# Substitutions in a minibinder for a Williamwhitmania taraxaci helix-turn-helix protein

The target was a helix-turn-helix protein from Williamwhitmania taraxaci.

Target sequence: MLNKVNYSFLLTENMNIGSKITELRKTQSWSQADLAEKIQASRVIVGKYERNEAAPSIDIAKKIADAFGISLDYLDISVILCHLFR

Starting binder sequence: SDMEELEELLRKMEMAARIIRAHNRRMRARGRPSQEPQFEEIDALIRRMERLLRRARRAARRGDVERLDRILFRVMKLIFKIVAMFTEIAMQ

The predicted pose of the binder on its target:
């Protein structure tokens, strides 16, 4: 019997890149606009990243990691795989 | 068709396995000795995923849509576990 699972949806939701970005931003007490400024992006696109409505590129993921002072390893595999399965 | 969709997913999962293996090598090379058991567990999960992908490819060649779907669901769960383990290590 075929499994009606939407693989793309489950794979991209399980990566949960937006949730990771939101958590990190709030830990710093930054607004979305503050993060946008630090990564040289619009607040609108930052909002989309956090809601999983868009996935950041690898270059943007690096800027996000740099802004938070964390290892890119925390983000990069999730970003790469999210783009692959989209 | 269902087969076409599952075969595209199979191709993506085969690529994901290569990406995951390369990522494990990179993290392991920079890892602490105390993290070696975690990297060994990830390596074992990668090997299991690779065995499943070979079975999935055989099912695809036979046109066995139901078996391919069952195997790819198992691969998806392994990917979830492996990524969660990478995240745990990165936060240590």
């Amino acid at each position: 019997m075929l499994n009606k699972v939407n693989y793309s949806f489950l794979l991209t939701e399980n990566m949960n890149i937006g949730s990771k970005i939101t958590e990190l931003r709030k830990t710093q007490s930054w607004s979305q606009a503050d993060l946008a400024e630090k990564i040289q992006a619009s607040r609108v696109i930052v909002g989309k990243y956090e809601r999983n409505e868009a996935a950041p590129s690898i270059d943007i993921a690096k800027k996000i990691a740099d802004a938070f002072g964390i290892s890119l390893d925390y983000l990069d595999i999730s970003v790469i795989l999210c783009h692959l399965f989209r | 068709s269902d087969m076409e969709e599952l075969e595209e997913l199979l191709r993506k999962m085969e690529m994901a396995a290569r990406i995951i293996r390369a990522h494990n090598r990179r993290m392991r090379a920079r890892g602490r000795p105390s993290q070696e058991p975690q990297f060994e567990e990830i390596d074992a999960l990668i090997r299991r995923m690779e065995r499943l992908l070979r079975r999935a490819r055989r099912a695809a060649r036979r046109g066995d849509v139901e078996r391919l779907d069952r195997i790819l669901f198992r691969v998806m769960k392994l990917i979830f576990k492996i990524v969660a383990m990478f995240t745990e290590i990165a936060m240590q």

Every structure and binding effect described here was computed rather than measured.

## H23→F/F73→K

In the starting binder, H23 on helix 1 lay against target D73 and I77, while F73 on helix 3 touched target V5 and Y7. Together, H23→F/F73→K was predicted to improve binding, and this variant became the current lead.

F23 kept the histidine's partners and also reached target Y74, while K73 retained only Y7. The phenyl ring may have suited the nonpolar surfaces of I77 and Y74, but neither substitution was tested alone.

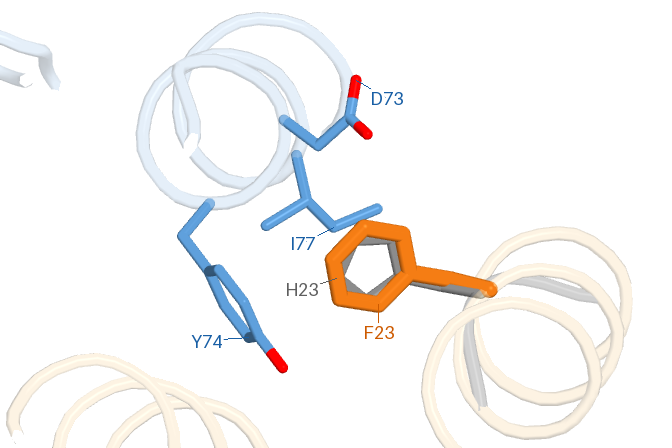
H23→F beside target D73, Y74 and I77, with the old binder laid onto the new pose, the old side chain gray, the new one orange and target residues blue. In every panel, a dashed line is a polar contact in that particular model; the text counts only contacts that most of the models share.

## M15→Q/F23→K

On binder helix 1, M15 touched target L84, and the new F23 rested against target D73, Y74 and I77. The predicted affinity with M15→Q/F23→K exceeded that of the current lead, and both substitutions were carried forward.

Q15 still touched L84. K23 formed salt bridges with target D73 and D76, hydrogen-bonded to the D73 backbone and stayed against I77. Lysine plausibly suited this spot because its hydrocarbon stem can cover an isoleucine while its charged tip reaches the aspartates, although Q15 may also have contributed.

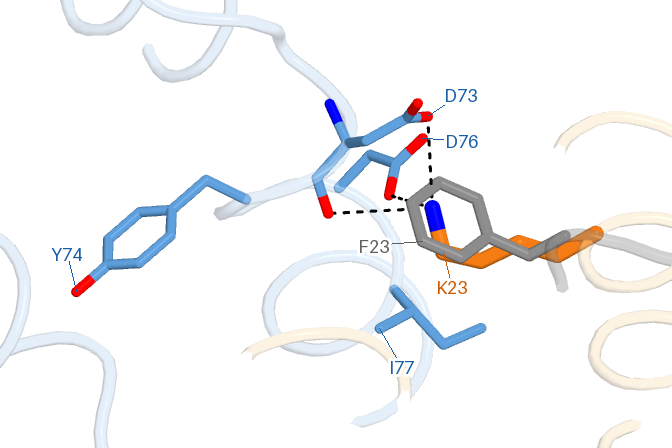
F23→K beside target D73, Y74, D76 and I77.

## F80→L

Binder F80, on helix 3, sat against target L11, N14 and M15. As far as predicted binding went, F80→L was neutral, and the current lead was kept.

Leucine reached the same target residues, suggesting that this patch did not require an aromatic ring.

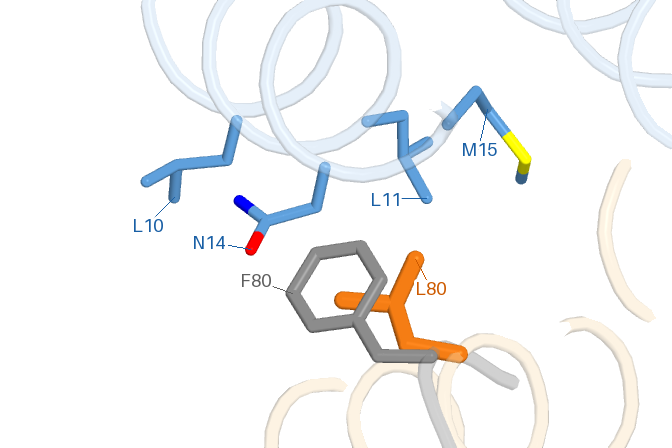
F80→L beside target L10, L11, N14 and M15.

## E8→Q/V83→S

Binder E8, on helix 1, formed a salt bridge with target K4, and V83, on helix 3, touched target M15 and I77. In the modelled complex, E8→Q/V83→S reduced affinity, so it was not retained.

Q8 had no persistent target partner, and S83 kept M15 but lost I77. Removing a charge pair could explain the decline, as could placing a small polar group beside nonpolar side chains.

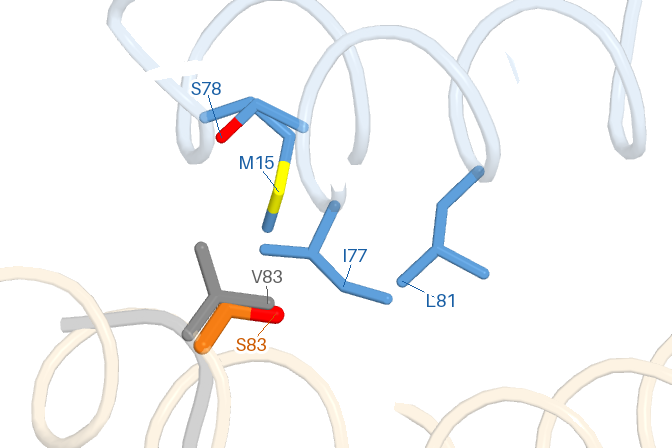
V83→S beside target M15, I77, S78 and L81.

## K12→Y/F80→L

Binder K12, on helix 1, hydrogen-bonded to the backbone of target L84 and R86 and lay along L84 and F85. Binder F80 covered target L11, N14 and M15. Introducing K12→Y/F80→L was predicted to impair binding severely, and the current lead stood.

The variant could not be placed reliably on the target. Because F80→L alone had been neutral, K12→Y was the likely cause. A rigid tyrosine probably could not reproduce the hydrogen bonds that a flexible lysine made at the end of the target chain.

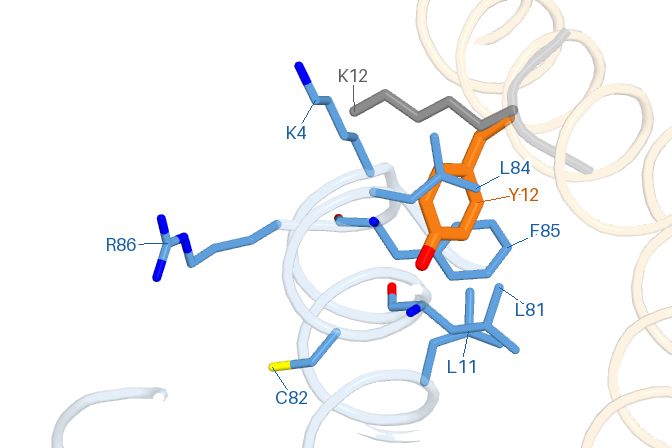
K12→Y, with the variant laid onto the earlier design's pose, near target K4, L84, F85 and R86.

## L9→Q/A16→T

On binder helix 1, L9 touched target Y7 and F85, and A16 also met F85. The computed affinity with L9→Q/A16→T trailed far behind that of the current lead, and the pair was dropped.

No dependable binding pose emerged. Both substitutions put polar groups beside the F85 ring, and threonine also added a branch that helices accommodate less readily than alanine. Either could have disrupted this nonpolar contact.

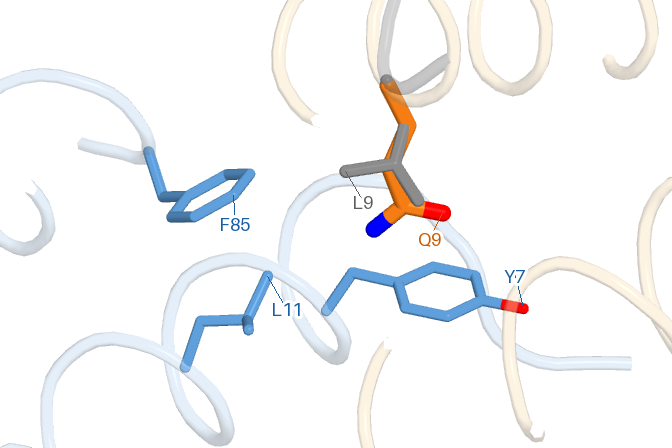
L9→Q, with the variant laid onto the earlier design's pose, near target Y7, L11 and F85.

## L72→H/I79→M

On binder helix 3, L72 only grazed target Y7, while I79 touched target F85. For predicted binding, L72→H/I79→M was detrimental, and the current lead remained.

H72 made no lasting target contact, and M79 still met F85. Elsewhere, binder D2 and V65 lost touch with target M1, and binder D69 lost a hydrogen bond to Y7. Replacing a mostly inward-facing leucine with polar histidine might have unsettled the binder, but the contacts did not establish a cause.

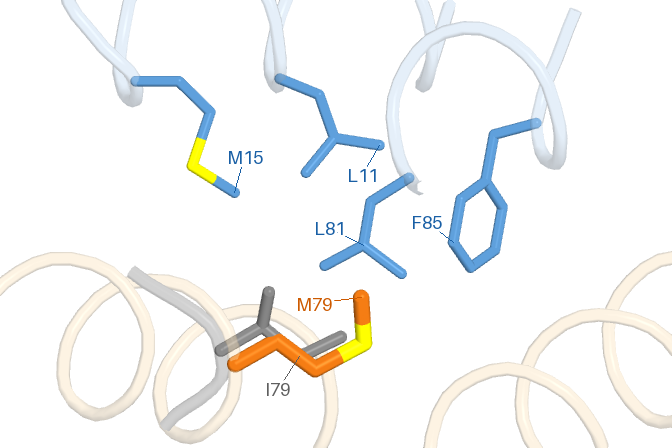
I79→M beside target L11, M15, L81 and F85.

## F80→P/M91→R

Binder F80 lay against target L11, N14 and M15, and M91, near the end of helix 3, touched target Y74. In the modelled complex, F80→P/M91→R was roughly affinity-neutral and was not adopted.

P80 touched only N14, while R91 kept Y74, perhaps through its hydrocarbon stem. Binder E5 gained contact with target N3, and binder L6 and L9 with target L2, which might have offset the losses. Proline usually disrupts helices, so this tolerance deserved caution.

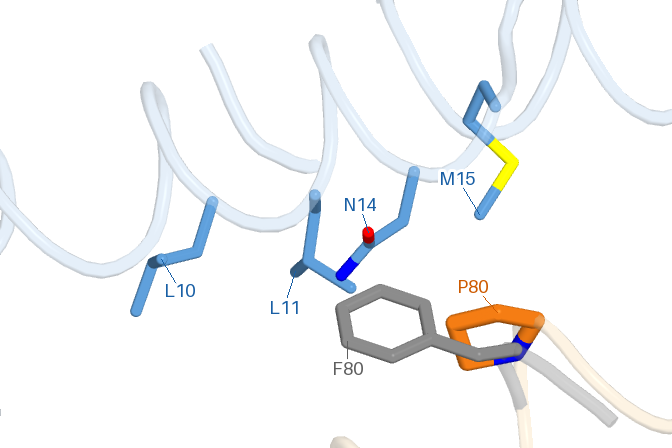
F80→P beside target L10, L11, N14 and M15.

## F80→S

Binder F80, still in contact with target L11, N14 and M15, was next replaced by a small polar residue. F80→S had essentially no predicted effect on binding, leaving the current lead in place.

Serine hydrogen-bonded to N14 but gave up L11 and M15, and the contacts with target L2 and N3 appeared again. With leucine, proline and serine all tolerated, bulk at position 80 seemed dispensable.

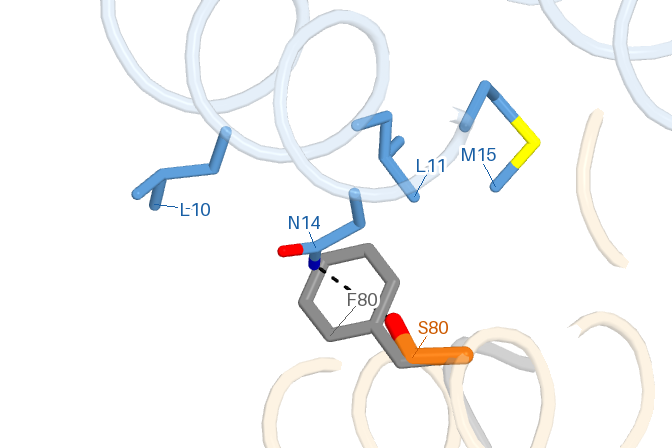
F80→S beside target L10, L11, N14 and M15.

## K12→E/D69→V

Binder K12 hydrogen-bonded to the backbone of target L84 and R86. Binder D69, on helix 3, touched target M1 and hydrogen-bonded to Y7. The predicted affinity with K12→E/D69→V fell far below that of the current lead, and neither substitution was kept.

The model gave no trustworthy arrangement of the complex. Glutamate cannot donate hydrogen bonds to backbone carbonyls as lysine can, and valine has no polar side chain to offer Y7. Either loss might have mattered.

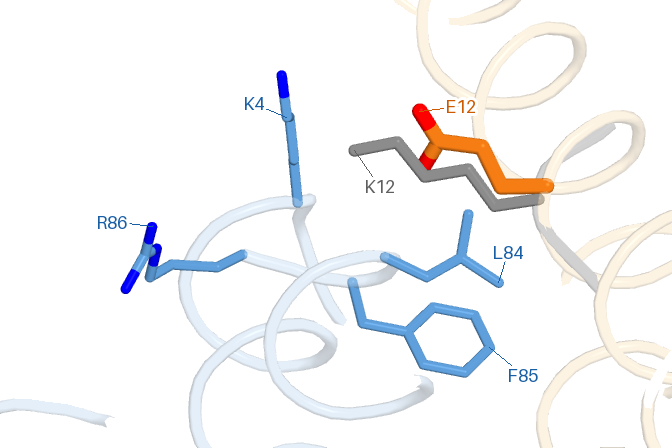
K12→E, with the variant laid onto the earlier design's pose, near target K4, L84, F85 and R86.

## K12→Q/L72→F

Binder K12 engaged target L84, F85 and R86, whereas binder L72 just brushed target Y7. As far as predicted binding went, K12→Q/L72→F was strongly detrimental, and the current lead was retained.

The binder's position on the target was left uncertain. Glutamine can donate hydrogen bonds, but it is shorter than lysine and uncharged, so it may have held the target's end poorly. The larger F72 could also have crowded its surroundings.

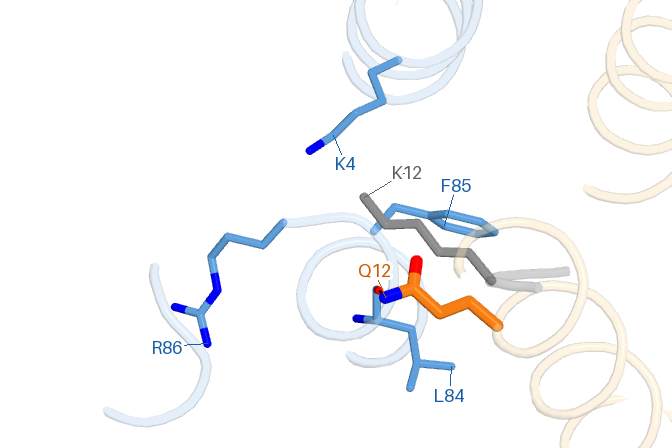
K12→Q near target K4, L84, F85 and R86.

## K23→G

Binder K23 paired with target D73 and D76, hydrogen-bonded to the D73 backbone and covered I77. In the modelled complex, K23→G greatly reduced affinity, so lysine stayed.

Glycine lost those polar interactions and scarcely reached I77. Binder R26 formed a new salt bridge with D73, apparently without compensating, while binder K12 lost its hydrogen bond to target R86. This single substitution supported an important role for the K23 side chain, though glycine may also have loosened helix 1.

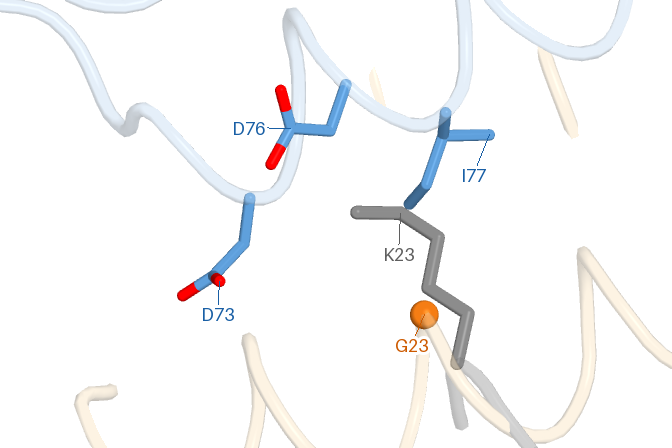
K23→G beside target D73, D76 and I77.

## R30→K/F80→Y

Binder R30, on helix 1, formed a salt bridge with target D73, and binder F80 touched target L11, N14 and M15. Introducing R30→K/F80→Y left predicted binding about the same, and the current lead was unchanged.

K30 preserved the salt bridge, suggesting that either positive side chain could serve. Y80 kept the phenylalanine's partners and added a hydrogen bond to the backbone of target L10. The lack of a net gain fitted the earlier tolerance at position 80.

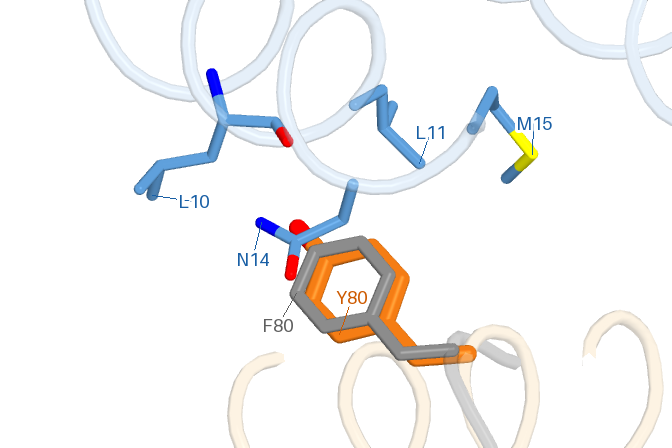
F80→Y beside target L10, L11, N14 and M15.

## K12→Q/V65→A

Binder K12 held the backbone of target L84 and R86, and V65, on helix 3, touched target M1. The computed affinity with K12→Q/V65→A was far lower than that of the current lead, and the variant was set aside.

No reliable pose was obtained. Every variant lacking K12 had now behaved this way, whatever the accompanying substitution. Loss of the lysine was the simplest shared explanation, although an effect of A65 could not be excluded.

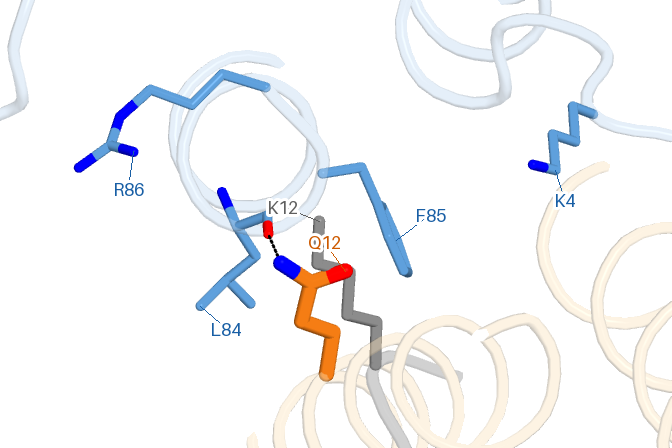
K12→Q near target K4, L84, F85 and R86.

## E5→D

Binder E5, early in helix 1, made only glancing contact with target N3 and K4. For predicted binding, E5→D was beneficial, and this variant became the current lead.

D5 settled against N3 and K4 and hydrogen-bonded to the K4 backbone. Binder L6 and L9 gained contact with target L2, and binder D69 exchanged a hydrogen bond to Y7 for one to the L2 backbone. The L6 and L9 contacts had also appeared in neutral variants, so the gain more likely came from the shorter acid fitting closely against the target backbone.

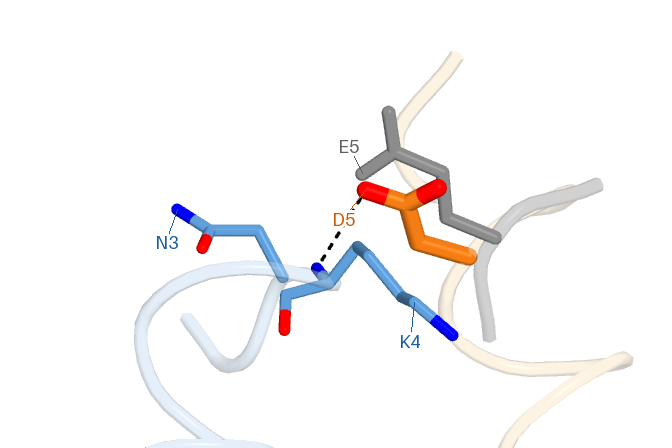
E5→D beside target N3 and K4.

## A16→I/D69→E

Binder A16 sat against target F85, while binder D69 touched target M1 and hydrogen-bonded to the L2 backbone. In the modelled complex, A16→I/D69→E sharply reduced affinity and was not carried forward.

The complex had no well-defined pose. Isoleucine and the earlier threonine are both larger than alanine and branched, so crowding at F85 could explain both results. However, neither was tested alone, and the longer E69 might have disturbed the hydrogen bond to L2.

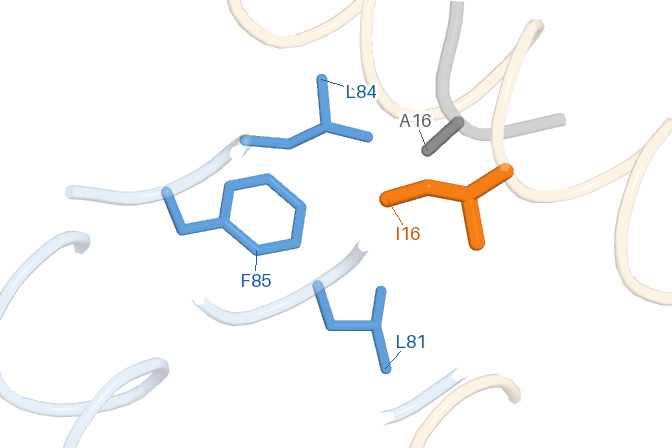
A16→I, near target L81, L84 and F85.

## The final design

The best design overall was the E5→D variant, which carried E5→D/M15→Q/H23→K/F73→K relative to the start. It was predicted to bind far better than the starting binder, with a confidently modelled interface.

Final binder sequence: SDMEDLEELLRKMEQAARIIRAKNRRMRARGRPSQEPQFEEIDALIRRMERLLRRARRAARRGDVERLDRILKRVMKLIFKIVAMFTEIAMQ

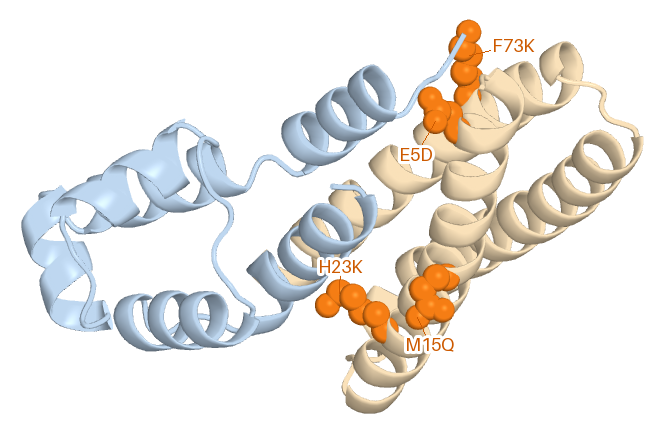
The whole final complex, with the target pale blue, the binder pale orange and side chains that differ from the start as orange spheres.

## What this target wants from a binder

The predictions favored a helix 1 with lysine at position 12, bonded to the backbone of target L84 and R86, and lysine at position 23, covering target I77 and pairing with D73 and D76. They also favored a short acid at binder position 5, beside target N3 and K4. Either arginine or lysine served at position 30 opposite target D73.

Around target F85, the predictions supported keeping binder L9 nonpolar and A16 small. Binder E8, D69, L72, I79 and V83 also looked worth retaining, although all this evidence came from paired substitutions. Position 80 was permissive, accepting aromatic, aliphatic and small polar side chains without a predicted gain.

The clearest changes to avoid were replacing K12, removing the side chain at position 23, and bringing polar or branched groups against target F85 from positions 9 and 16.